Researcher: The target is a PadR family transcriptional regulator from Ignisphaera: MTRSTKHLDETRSIIDIEFLLVNVRGFFRDLVLYTIAKLGKAYGYAIRRFISQNMRIYVPSSGILYPTLHELEKEGLLKSSTEGKRRVYMLTEKGCEYLSIRIESIEKMIRKISRTIELMEYVGFKELFETLKKLWELEVEPPKPVLDAIKVKIMEINAILSELLRSPPTSTNISNPATSTP

The starting nanobody, numbered sequentially along its chain, is: QVQLVESGGGLVQTGGSLRLSCAASGRTFDDYSMGWFRQAPGKEREFVSSINRDGDQTFYANSVKGRFTISRDNAKNTVYLQMNSLKAEDTAVYYCAAIEFNAPLLFRESNIDYWGQGTQVTVSS

A model of the two together, with the target as the first chain:
Amino acid sequence: MTRSTKHLDETRSIIDIEFLLVNVRGFFRDLVLYTIAKLGKAYGYAIRRFISQNMRIYVPSSGILYPTLHELEKEGLLKSSTEGKRRVYMLTEKGCEYLSIRIESIEKMIRKISRTIELMEYVGFKELFETLKKLWELEVEPPKPVLDAIKVKIMEINAILSELLRSPPTSTNISNPATSTP
Amino acid sequence: QVQLVESGGGLVQTGGSLRLSCAASGRTFDDYSMGWFRQAPGKEREFVSSINRDGDQTFYANSVKGRFTISRDNAKNTVYLQMNSLKAEDTAVYYCAAIEFNAPLLFRESNIDYWGQGTQVTVSS
């Protein structure tokens, strides 16, 4: 990804897995606090492993996690100590106060994100994004006939999904998308 | 699912001692921070004490510090509350509680995953 694409305005489509991770990062601070509360004390690898194994949430690289830990410590929500060669983080009293009134909303968001990731895996979006990432890494630009074919398929997918927007959303039920209107 | 059963409550005179026990059944006891709340008649339930999974972090309400000691025995799936120098104001129903966090500072009524049925402690003068 070039620097110019990261500086473009908010109207760009989300086709980049790193951009998806940035949007989830707005929740990532809460997820880190929650995970440390589950573990008690934690170093970076333990946090990533717990989230990956228990929540089906893609965990950003250490380049995102450690700045988040530093920010949370700076805000007084975490404290750290050195245990051998590892920096270990734990919640402060302020961190526990912050988290305690948010546990239900955090758990709801975890379930929502985990279910979304599960659905993306089911329909093949994970494989699609990995392919796009490989093309980006090899600096391969698809020729216009390939782009035109992809565009048609994306329009078809969007039509299918847009029908769901016409269904009244509930926490446990999804109406038949072909028949529902807002 | 975890079931929590308290025992050891009763009538005791001011200055006396009492030891509460809470036996856990079901899922692994070691996954939970444990603690105690109490509710006096006509009052809201209040935090008493909590202990983390390994037993090496404990917390106490100010009103019981120095008089009450929380401990746990993970081999017996049991948490204890040793209550010394009892006062009339300690009269309450005592509830065992568990959260699926290793953070005993998160022991607030709204965060509790499992409650016991309660055991009555009455301190008479």
């Amino acid at each position: 990804m070039t620097r110019s694409t990261k500086h473009l305005d908010e109207t760009r489509s989300i086709i980049d897995i790193e951009f998806l991770l940035v949007n989830v990062r707005g929740f990532f601070r809460d997820l880190v606090l929650y995970t440390i509360a589950k573990l008690g004390k934690a170093y970076g690898y333990a946090i990533r492993r717990f989230i990956s194994q228990n929540m089906r949430i893609y965990v950003p690289s250490s380049g995102i996690l450690y700045p988040t830990l530093h920010e949370l410590e700076k805000e007084g929500l975490l404290k750290s100590s050195t245990e051998g060669k590892r920096r270990v983080y734990m919640l402060t009293e302020k961190g526990c106060e912050y988290l305690s009134i948010r546990i239900e909303s955090i758990e709801k968001m975890i379930r929502k994100i985990s279910r979304t990731i599960e659905l993306m895996e089911y329909v093949g979006f994970k494989e699609l994004f990995e392919t796009l990432k490989k093309l980006w890494e090899l600096e391969v630009e698809p020729p216009k006939p390939v782009l035109d074919a992809i565009k048609v398929k994306i329009m078809e997918i969007n039509a299918i999904l847009s029908e769901l927007l016409r269904s009244p959303p509930t926490s446990t039920n999804i109406s038949n998308p072909a028949t529902s209107t807002p | 699912q975890v079931q929590l059963v308290e025992s050891g409550g009763g009538l005791v005179q001011t200055g006396g001692s009492l030891r509460l026990s809470c036996a856990a059944s079901g899922r692994t006891f070691d996954d939970y921070s444990m603690g105690w709340f109490r509710q006096a008649p006509g009052k809201e339930r209040e935090f008493v004490s909590s202990i983390n999974r390994d037993g090496d972090q404990t917390f106490y309400a100010n009103s019981v510090k120095g008089r009450f000691t929380i401990s746990r025995d993970n081999a017996k799936n049991t948490v204890y509350l040793q209550m010394n120098s009892l006062k009339a104001e300690d009269t309450a129903v005592y509830y065992c509680a568990a959260i699926e966090f290793n953070a005993p500072l998160l022991f607030r009524e709204s965060n509790i995953d499992y409650w016991g049925q309660g055991t009555q402690v009455t301190v008479s003068s």

Modeller: All structures and binding outcomes here are computer predictions, not measurements.

Researcher: The binder's Leu105, in CDR3, rests against the target's Glu93 and Cys96. How would L105Y fare?

Modeller: Likely worse than the starting design, which stays the current lead. Tyrosine touches the same residues, so the contacts don't explain the drop.

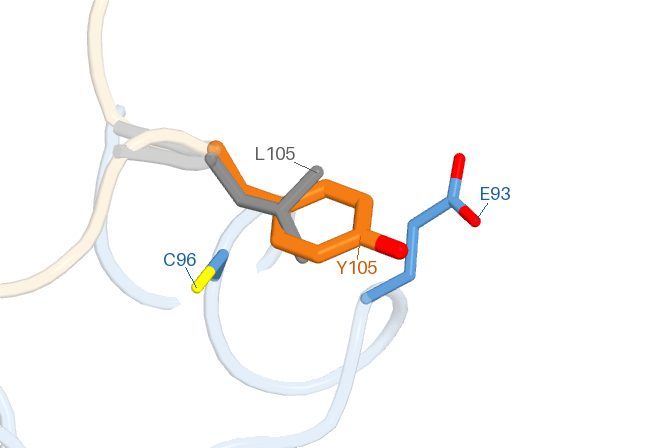
L105Y beside the target's Glu93 and Cys96, with the old side chain gray, the new one orange and target residues blue. Each close-up shows one of several predicted models, with close polar atoms joined by dashes; the text follows the consensus of the predictions, so the two can differ.

Researcher: Is D30S+I99S+S110R tolerated? Asp30 in CDR1, and Ile99 and Ser110 in CDR3, have no steady hold on the target.

Modeller: Yes, predicted affinity even improves, and this mutant becomes the current lead. Arg110 reaches the target's Glu104, while the serines make no lasting contact. The binder's Asp56 and Glu100 gain salt bridges to target Lys41 and Lys38, though some other contacts go. Charge pairing may help, but no substitution can take sole credit.

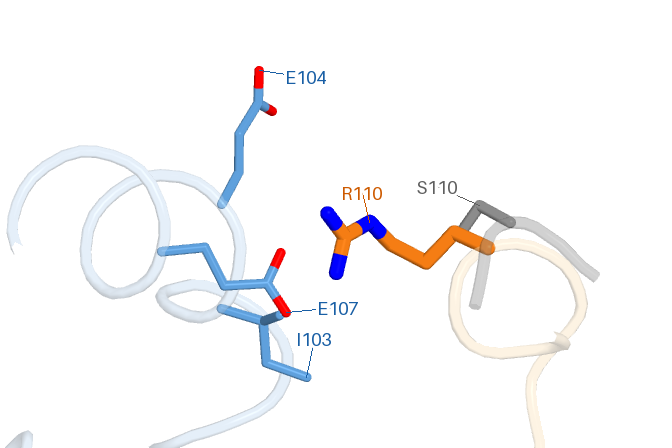
S110R near target Ile103, Glu104 and Glu107, with the old binder laid onto the new pose.

Researcher: Explain what R53W+S99I+F101Y does. Arg53 in CDR2 hydrogen-bonds to the target's Lys38 backbone, Ser99 has no partner, and Phe101 in CDR3 lies against target Tyr34, Ala37, Lys38 and Ile103.

Modeller: It impairs predicted binding. Tyr101 keeps that packing and hydrogen-bonds to target Glu107, but Trp53 only grazes the target and Ile99 stays uninvolved. Losing Arg53's bond and both recently gained salt bridges may outweigh the additions.

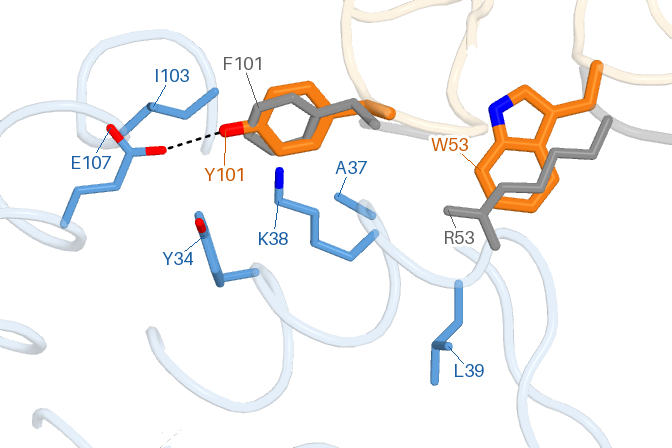
F101Y and R53W with target Tyr34, Ala37, Lys38, Leu39, Ile103 and Glu107.

Researcher: How would L105Y+N111L+I112Y compare with the current lead? In CDR3, Leu105 meets target Glu93 and Cys96, Asn111 brushes target Ile103, and Ile112 has no steady contact.

Modeller: Likely better, and it becomes the current lead. Tyr105 now hydrogen-bonds to target Lys79 and adds packing on Thr92. Leu111 settles on the target's helix at Leu99 and Ser100, while Tyr112 stays uninvolved. The binder's Phe59 and Phe107 gain contact with Glu93, though Asp56 loses its salt bridge. Since L105Y alone fares worse in the starting design, any benefit probably depends on its neighbours.

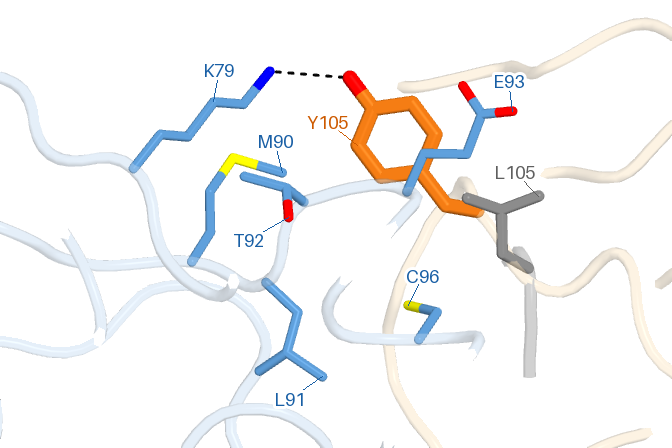
L105Y with target Lys79, Met90, Leu91, Thr92, Glu93 and Cys96.

Researcher: Is N102Q+F107V+L111V tolerated? In CDR3, Asn102 hydrogen-bonds to the target's backbone at Ala37 and Leu39 and touches Gly40. Phe107 covers target Glu93 and Glu97, and Leu111 covers Leu99 and Ser100.

Modeller: No, predicted affinity falls sharply. Gln102 keeps the Ala37 bond but loses the one to Leu39, Val107 loses contact, and Val111 trades Leu99 for Ile103. Tyr105's bond to Lys79 also goes. Glutamine may be too long here, and the valines too short.

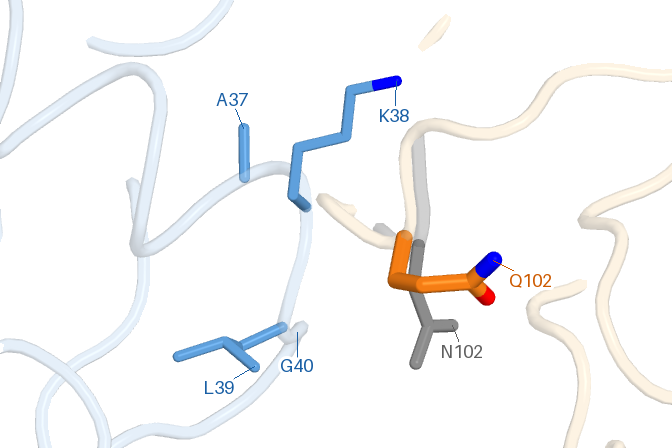
N102Q with target Ala37, Lys38, Leu39 and Gly40.

Researcher: What does A103S do? The binder's Ala103, in CDR3, only skims target Cys96.

Modeller: It enhances predicted binding and becomes the current lead. Serine touches Cys96 just as lightly, so the contacts offer no explanation.

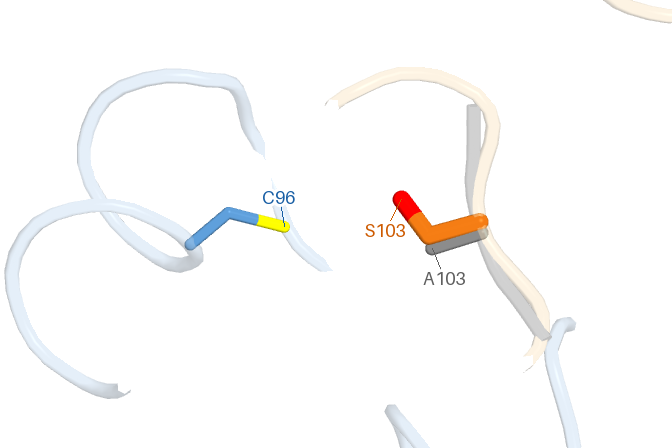
A103S beside target Cys96.

Researcher: How would the binder fare with Y105H+F107D+L111F? Tyr105 bonds to target Lys79, Phe107 rests on Glu93 and Glu97, and Leu111 on Leu99 and Ser100.

Modeller: Likely far worse than the current lead. His105 keeps its packing but loses the Lys79 bond, and Asp107 puts negative charge beside target Glu93, probably causing repulsion. Phe111 touches more of the helix, yet the binder's Arg110 loses a salt bridge it has in the lead, to Glu104.

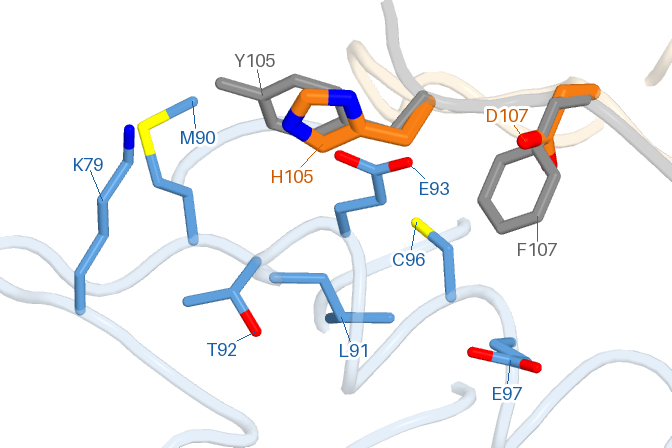
Y105H and F107D with target residues including Lys79, Glu93, Cys96 and Glu97.

Researcher: Is F101L tolerated? Phe101 sits among the target's Tyr34, Ala37, Lys38, Leu99 and Ile103.

Modeller: Yes, predicted affinity is about unchanged, and the current lead stays. Leucine holds only Ala37 and Lys38, and the binder's Asp113 comes near the like-charged target Glu107. A smaller hydrophobic side chain apparently suffices, so the ring's wider reach may add little.

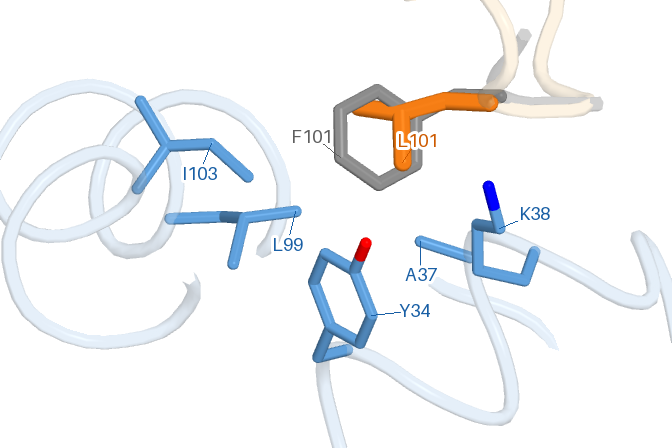
F101L with target Tyr34, Ala37, Lys38, Leu99 and Ile103.

Researcher: Explain the effect of F101Y+N102Y+R108Q. Phe101 fills that largely hydrophobic patch, Asn102 grips the target's backbone, and Arg108 in CDR3 touches target Ser100 and forms a salt bridge with Glu97.

Modeller: It severely impairs predicted binding, leaving no reliable pose from which to read contacts. Tyrosine may be too bulky at 102, and neutral glutamine cannot form the salt bridge.

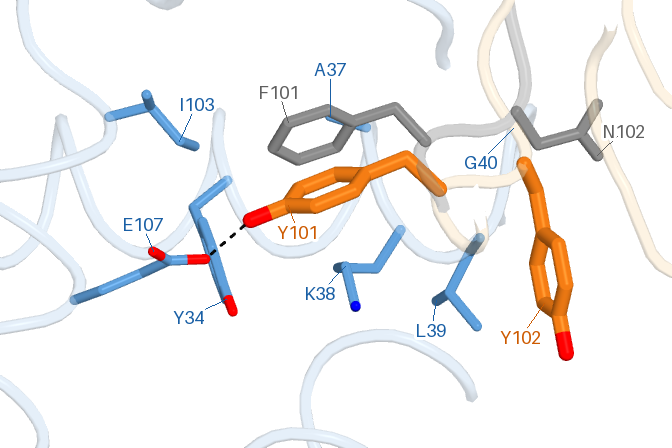
F101Y and N102Y with target residues including Tyr34, Ala37, Lys38, Leu39 and Gly40.

Researcher: How would F101P+Y105N+R110H compare? Phe101 packs around target Ala37, Tyr105 bonds to Lys79, and Arg110 pairs with Glu104 and bonds to the Ser100 backbone.

Modeller: Likely far worse, with no trustworthy placement on the target. Proline could distort CDR3, while asparagine and histidine lack the reach of the residues they replace.

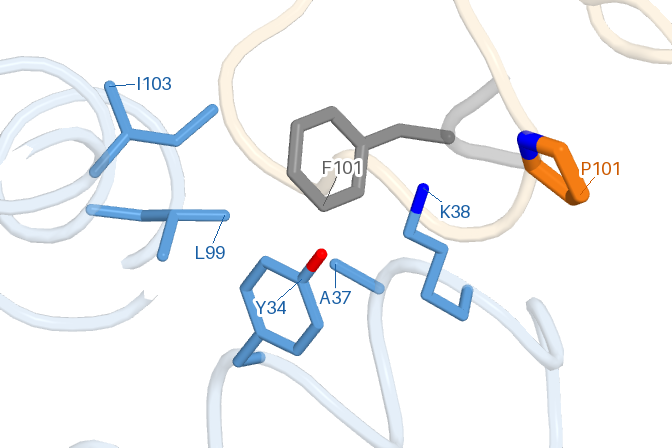
F101P laid onto the earlier design's pose, with target Tyr34, Ala37, Lys38, Leu99 and Ile103.

Researcher: Is Y105D tolerated? Besides bonding to target Lys79, Tyr105 lies across Thr92, Glu93 and Cys96.

Modeller: No, much of the predicted affinity is lost. Aspartate touches only Glu93, which shares its negative charge. This lone substitution shows that the position matters, probably through both lost contacts and repulsion.

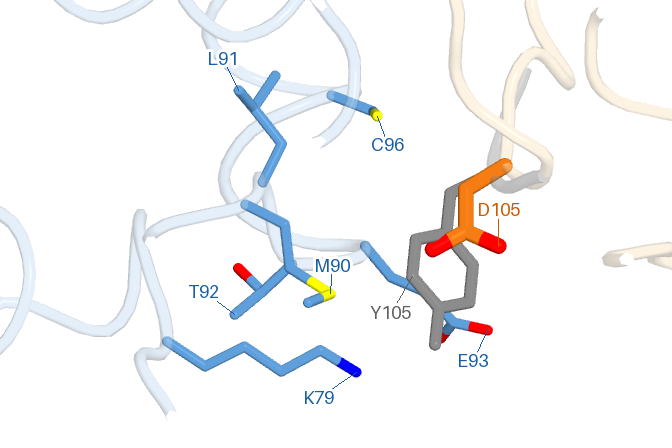
Y105D with target Lys79, Met90, Leu91, Thr92, Glu93 and Cys96.

Researcher: What does N102L+S103N+Y105E do? Asn102 bonds to the target's Ala37 and Leu39, Ser103 skims Cys96, and Tyr105 spans Lys79 to Cys96.

Modeller: It greatly weakens predicted binding, and the pose shifts. Leu102 and Asn103 both bond to Ala37 through their backbones, but the Leu39 bond disappears, plausibly because leucine has no polar side chain. Glu105 bonds to the backbone of target Glu93, an apparently poor exchange for tyrosine's contacts.

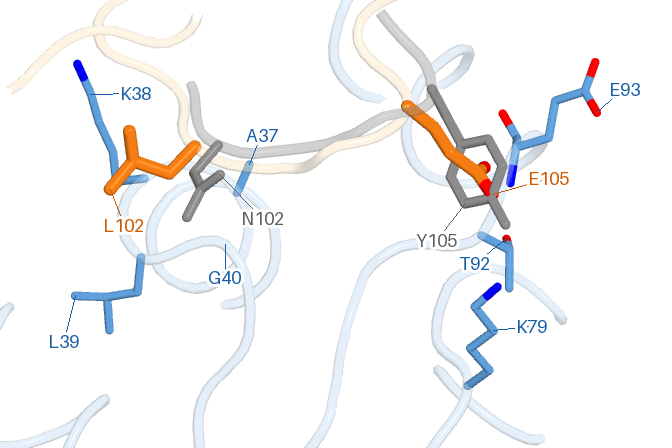
Y105E and N102L with target residues including Ala37, Leu39, Lys79 and Glu93.

Researcher: How would R53K+F59I+L106F fare? In CDR2, Arg53 bonds to the target's Lys38 backbone and Phe59 leans on Glu93. Leu106 in CDR3 just brushes target Cys96.

Modeller: Likely far worse than the current lead. Phe106 gains packing on Cys96 and Leu99, but Lys53 loses the hydrogen bond and Ile59 loses contact. The binder's Phe101, Tyr105 and Phe107 each give up a contact too, so the added bulk may disturb its neighbours.

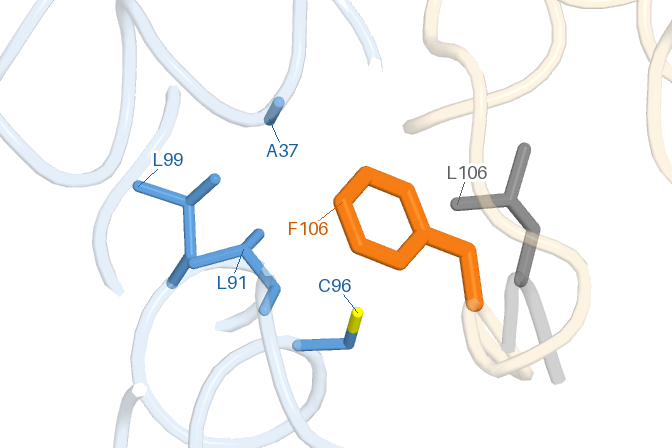
L106F with target Ala37, Leu91, Cys96 and Leu99.

Researcher: Is F101Y+F107R+R110S tolerated? Phe101 reaches from target Tyr34 to Leu99, Phe107 covers Glu93 and Glu97, and Arg110 holds Ser100 and Glu104.

Modeller: No, predicted affinity drops. Arg107 forms salt bridges with Glu93 and Glu97, and Tyr101 bonds to target Glu107 but leaves Leu99. Ser110 hardly touches the target, Tyr105 loses Lys79 and Leu111 loses Leu99. The new polar contacts seem not to repay those losses.

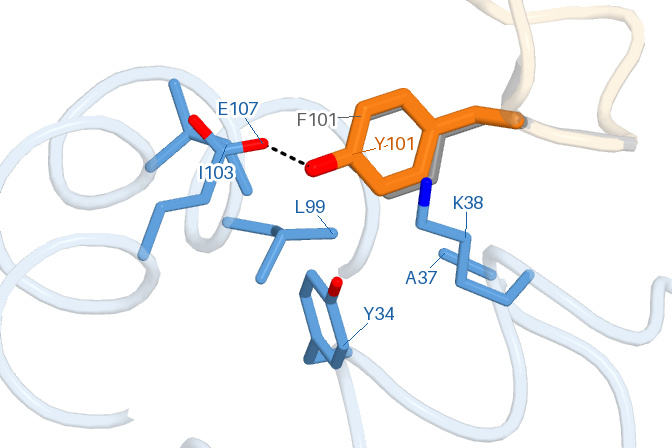
F101Y with target Tyr34, Ala37, Lys38, Leu99, Ile103 and Glu107.

Researcher: Explain what F101Y+R110S+L111Q does. Phe101 and Leu111 both touch the target's Leu99, and Arg110 pairs with Glu104.

Modeller: It badly impairs predicted binding, and no dependable pose emerges. The preceding mutant keeps a pose with F101Y and R110S, so polar glutamine may suit the Leu99 patch poorly, though this mutant also lacks Arg107.

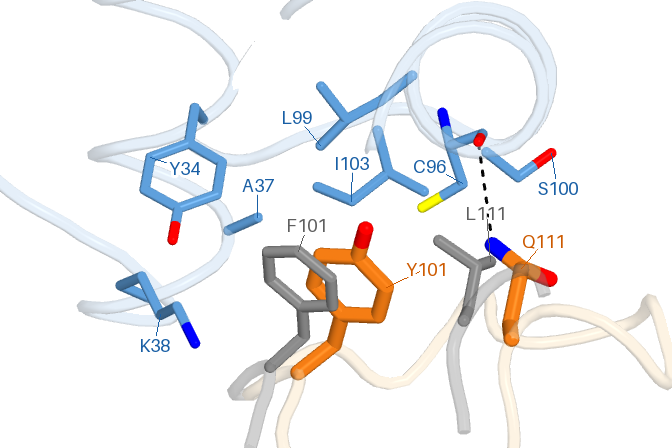
F101Y and L111Q with target residues including Tyr34, Ala37, Leu99, Ser100 and Ile103.

Researcher: How would F101G+Y105F+R110K compare? Phe101 fills the target's patch around Ala37, Tyr105 bonds to Lys79, and Arg110 holds Ser100 and Glu104.

Modeller: Likely far worse, and the binder's position is uncertain. Glycine removes the side chain that does the packing, phenylalanine lacks the hydroxyl for Lys79, and lysine keeps the charge but has fewer ways to hydrogen-bond. Any of these could contribute.

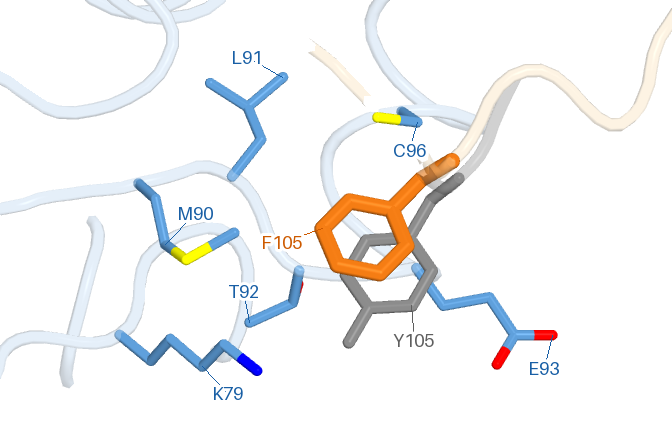
Y105F laid onto the earlier design's pose, with target residues including Lys79, Thr92, Glu93 and Cys96.

Researcher: Is R53L+E100D+Y105M tolerated? Arg53 bonds to the target's Lys38 backbone, Glu100 in CDR3 pairs with its charge, and Tyr105 bonds to Lys79.

Modeller: No, the predicted loss is large and the pose moves. Asp100 keeps the salt bridge, but Leu53 loses contact and Met105 retains only target Glu93 and Cys96. The binder's Phe59 and Phe107 also leave Glu93. The hydrogen bonds from 53 and 105 may help hold the orientation.

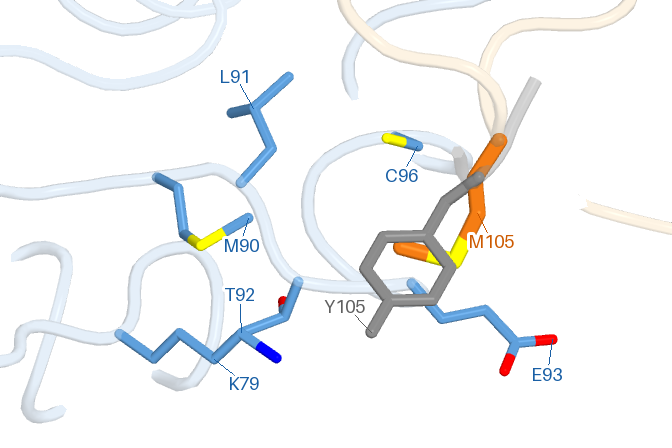
Y105M with target Lys79, Met90, Leu91, Thr92, Glu93 and Cys96.

Researcher: What does F101D+N102F+R108N do? Phe101 packs among target Tyr34, Leu99 and Ile103, Asn102 bonds to Ala37 and Leu39, and Arg108 pairs with Glu97.

Modeller: It strongly impairs predicted binding, with no credible pose. Plausibly, aspartate suits the hydrophobic patch poorly, phenylalanine crowds the target's loop, and asparagine cannot replace the charge pair.

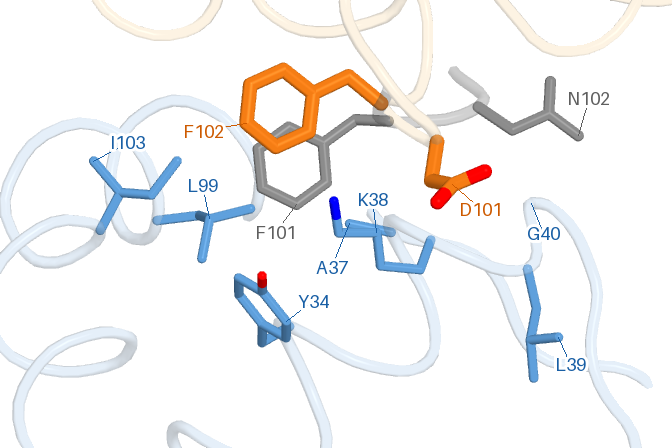
F101D and N102F laid onto the earlier design's pose, with target residues including Tyr34, Ala37, Leu39, Gly40 and Leu99.

Researcher: Which design is best overall?

Modeller: The current lead, carrying D30S+I99S+A103S+L105Y+S110R+N111L+I112Y. Its predicted binding is far better than the starting design's, with a confidently modelled interface: QVQLVESGGGLVQTGGSLRLSCAASGRTFSDYSMGWFRQAPGKEREFVSSINRDGDQTFYANSVKGRFTISRDNAKNTVYLQMNSLKAEDTAVYYCAASEFNSPYLFRERLYDYWGQGTQVTVSS

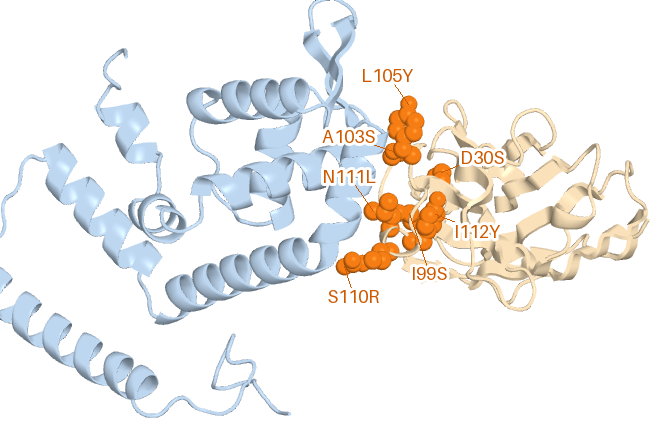
The whole final complex, with the target pale blue, the binder pale orange and side chains that differ from the start as orange spheres.

Researcher: What does this target want from a binder?

Modeller: The predictions favor an interface carried mainly by CDR3. Binder position 101 suits a hydrophobic residue, phenylalanine or leucine, against target Ala37 and Lys38. Asn102 bonds to the backbone nearby, and Glu100 and CDR2's Arg53 hold Lys38. Serine is preferred to alanine at 103, for unclear reasons.

Along the target's helix from Glu93 to Glu104, they favor binder Phe59 and Phe107 on Glu93, Arg108 and Arg110 opposite Glu97 and Glu104, and Leu111 on Leu99. In that setting, Tyr105 both packs and reaches target Lys79.

They disfavor acidic residues near Glu93, most clearly at binder position 105. Larger residues at 102, replacing the contacting arginines, and charged or polar residues on the hydrophobic patch also look unfavorable, though that evidence comes from combined substitutions.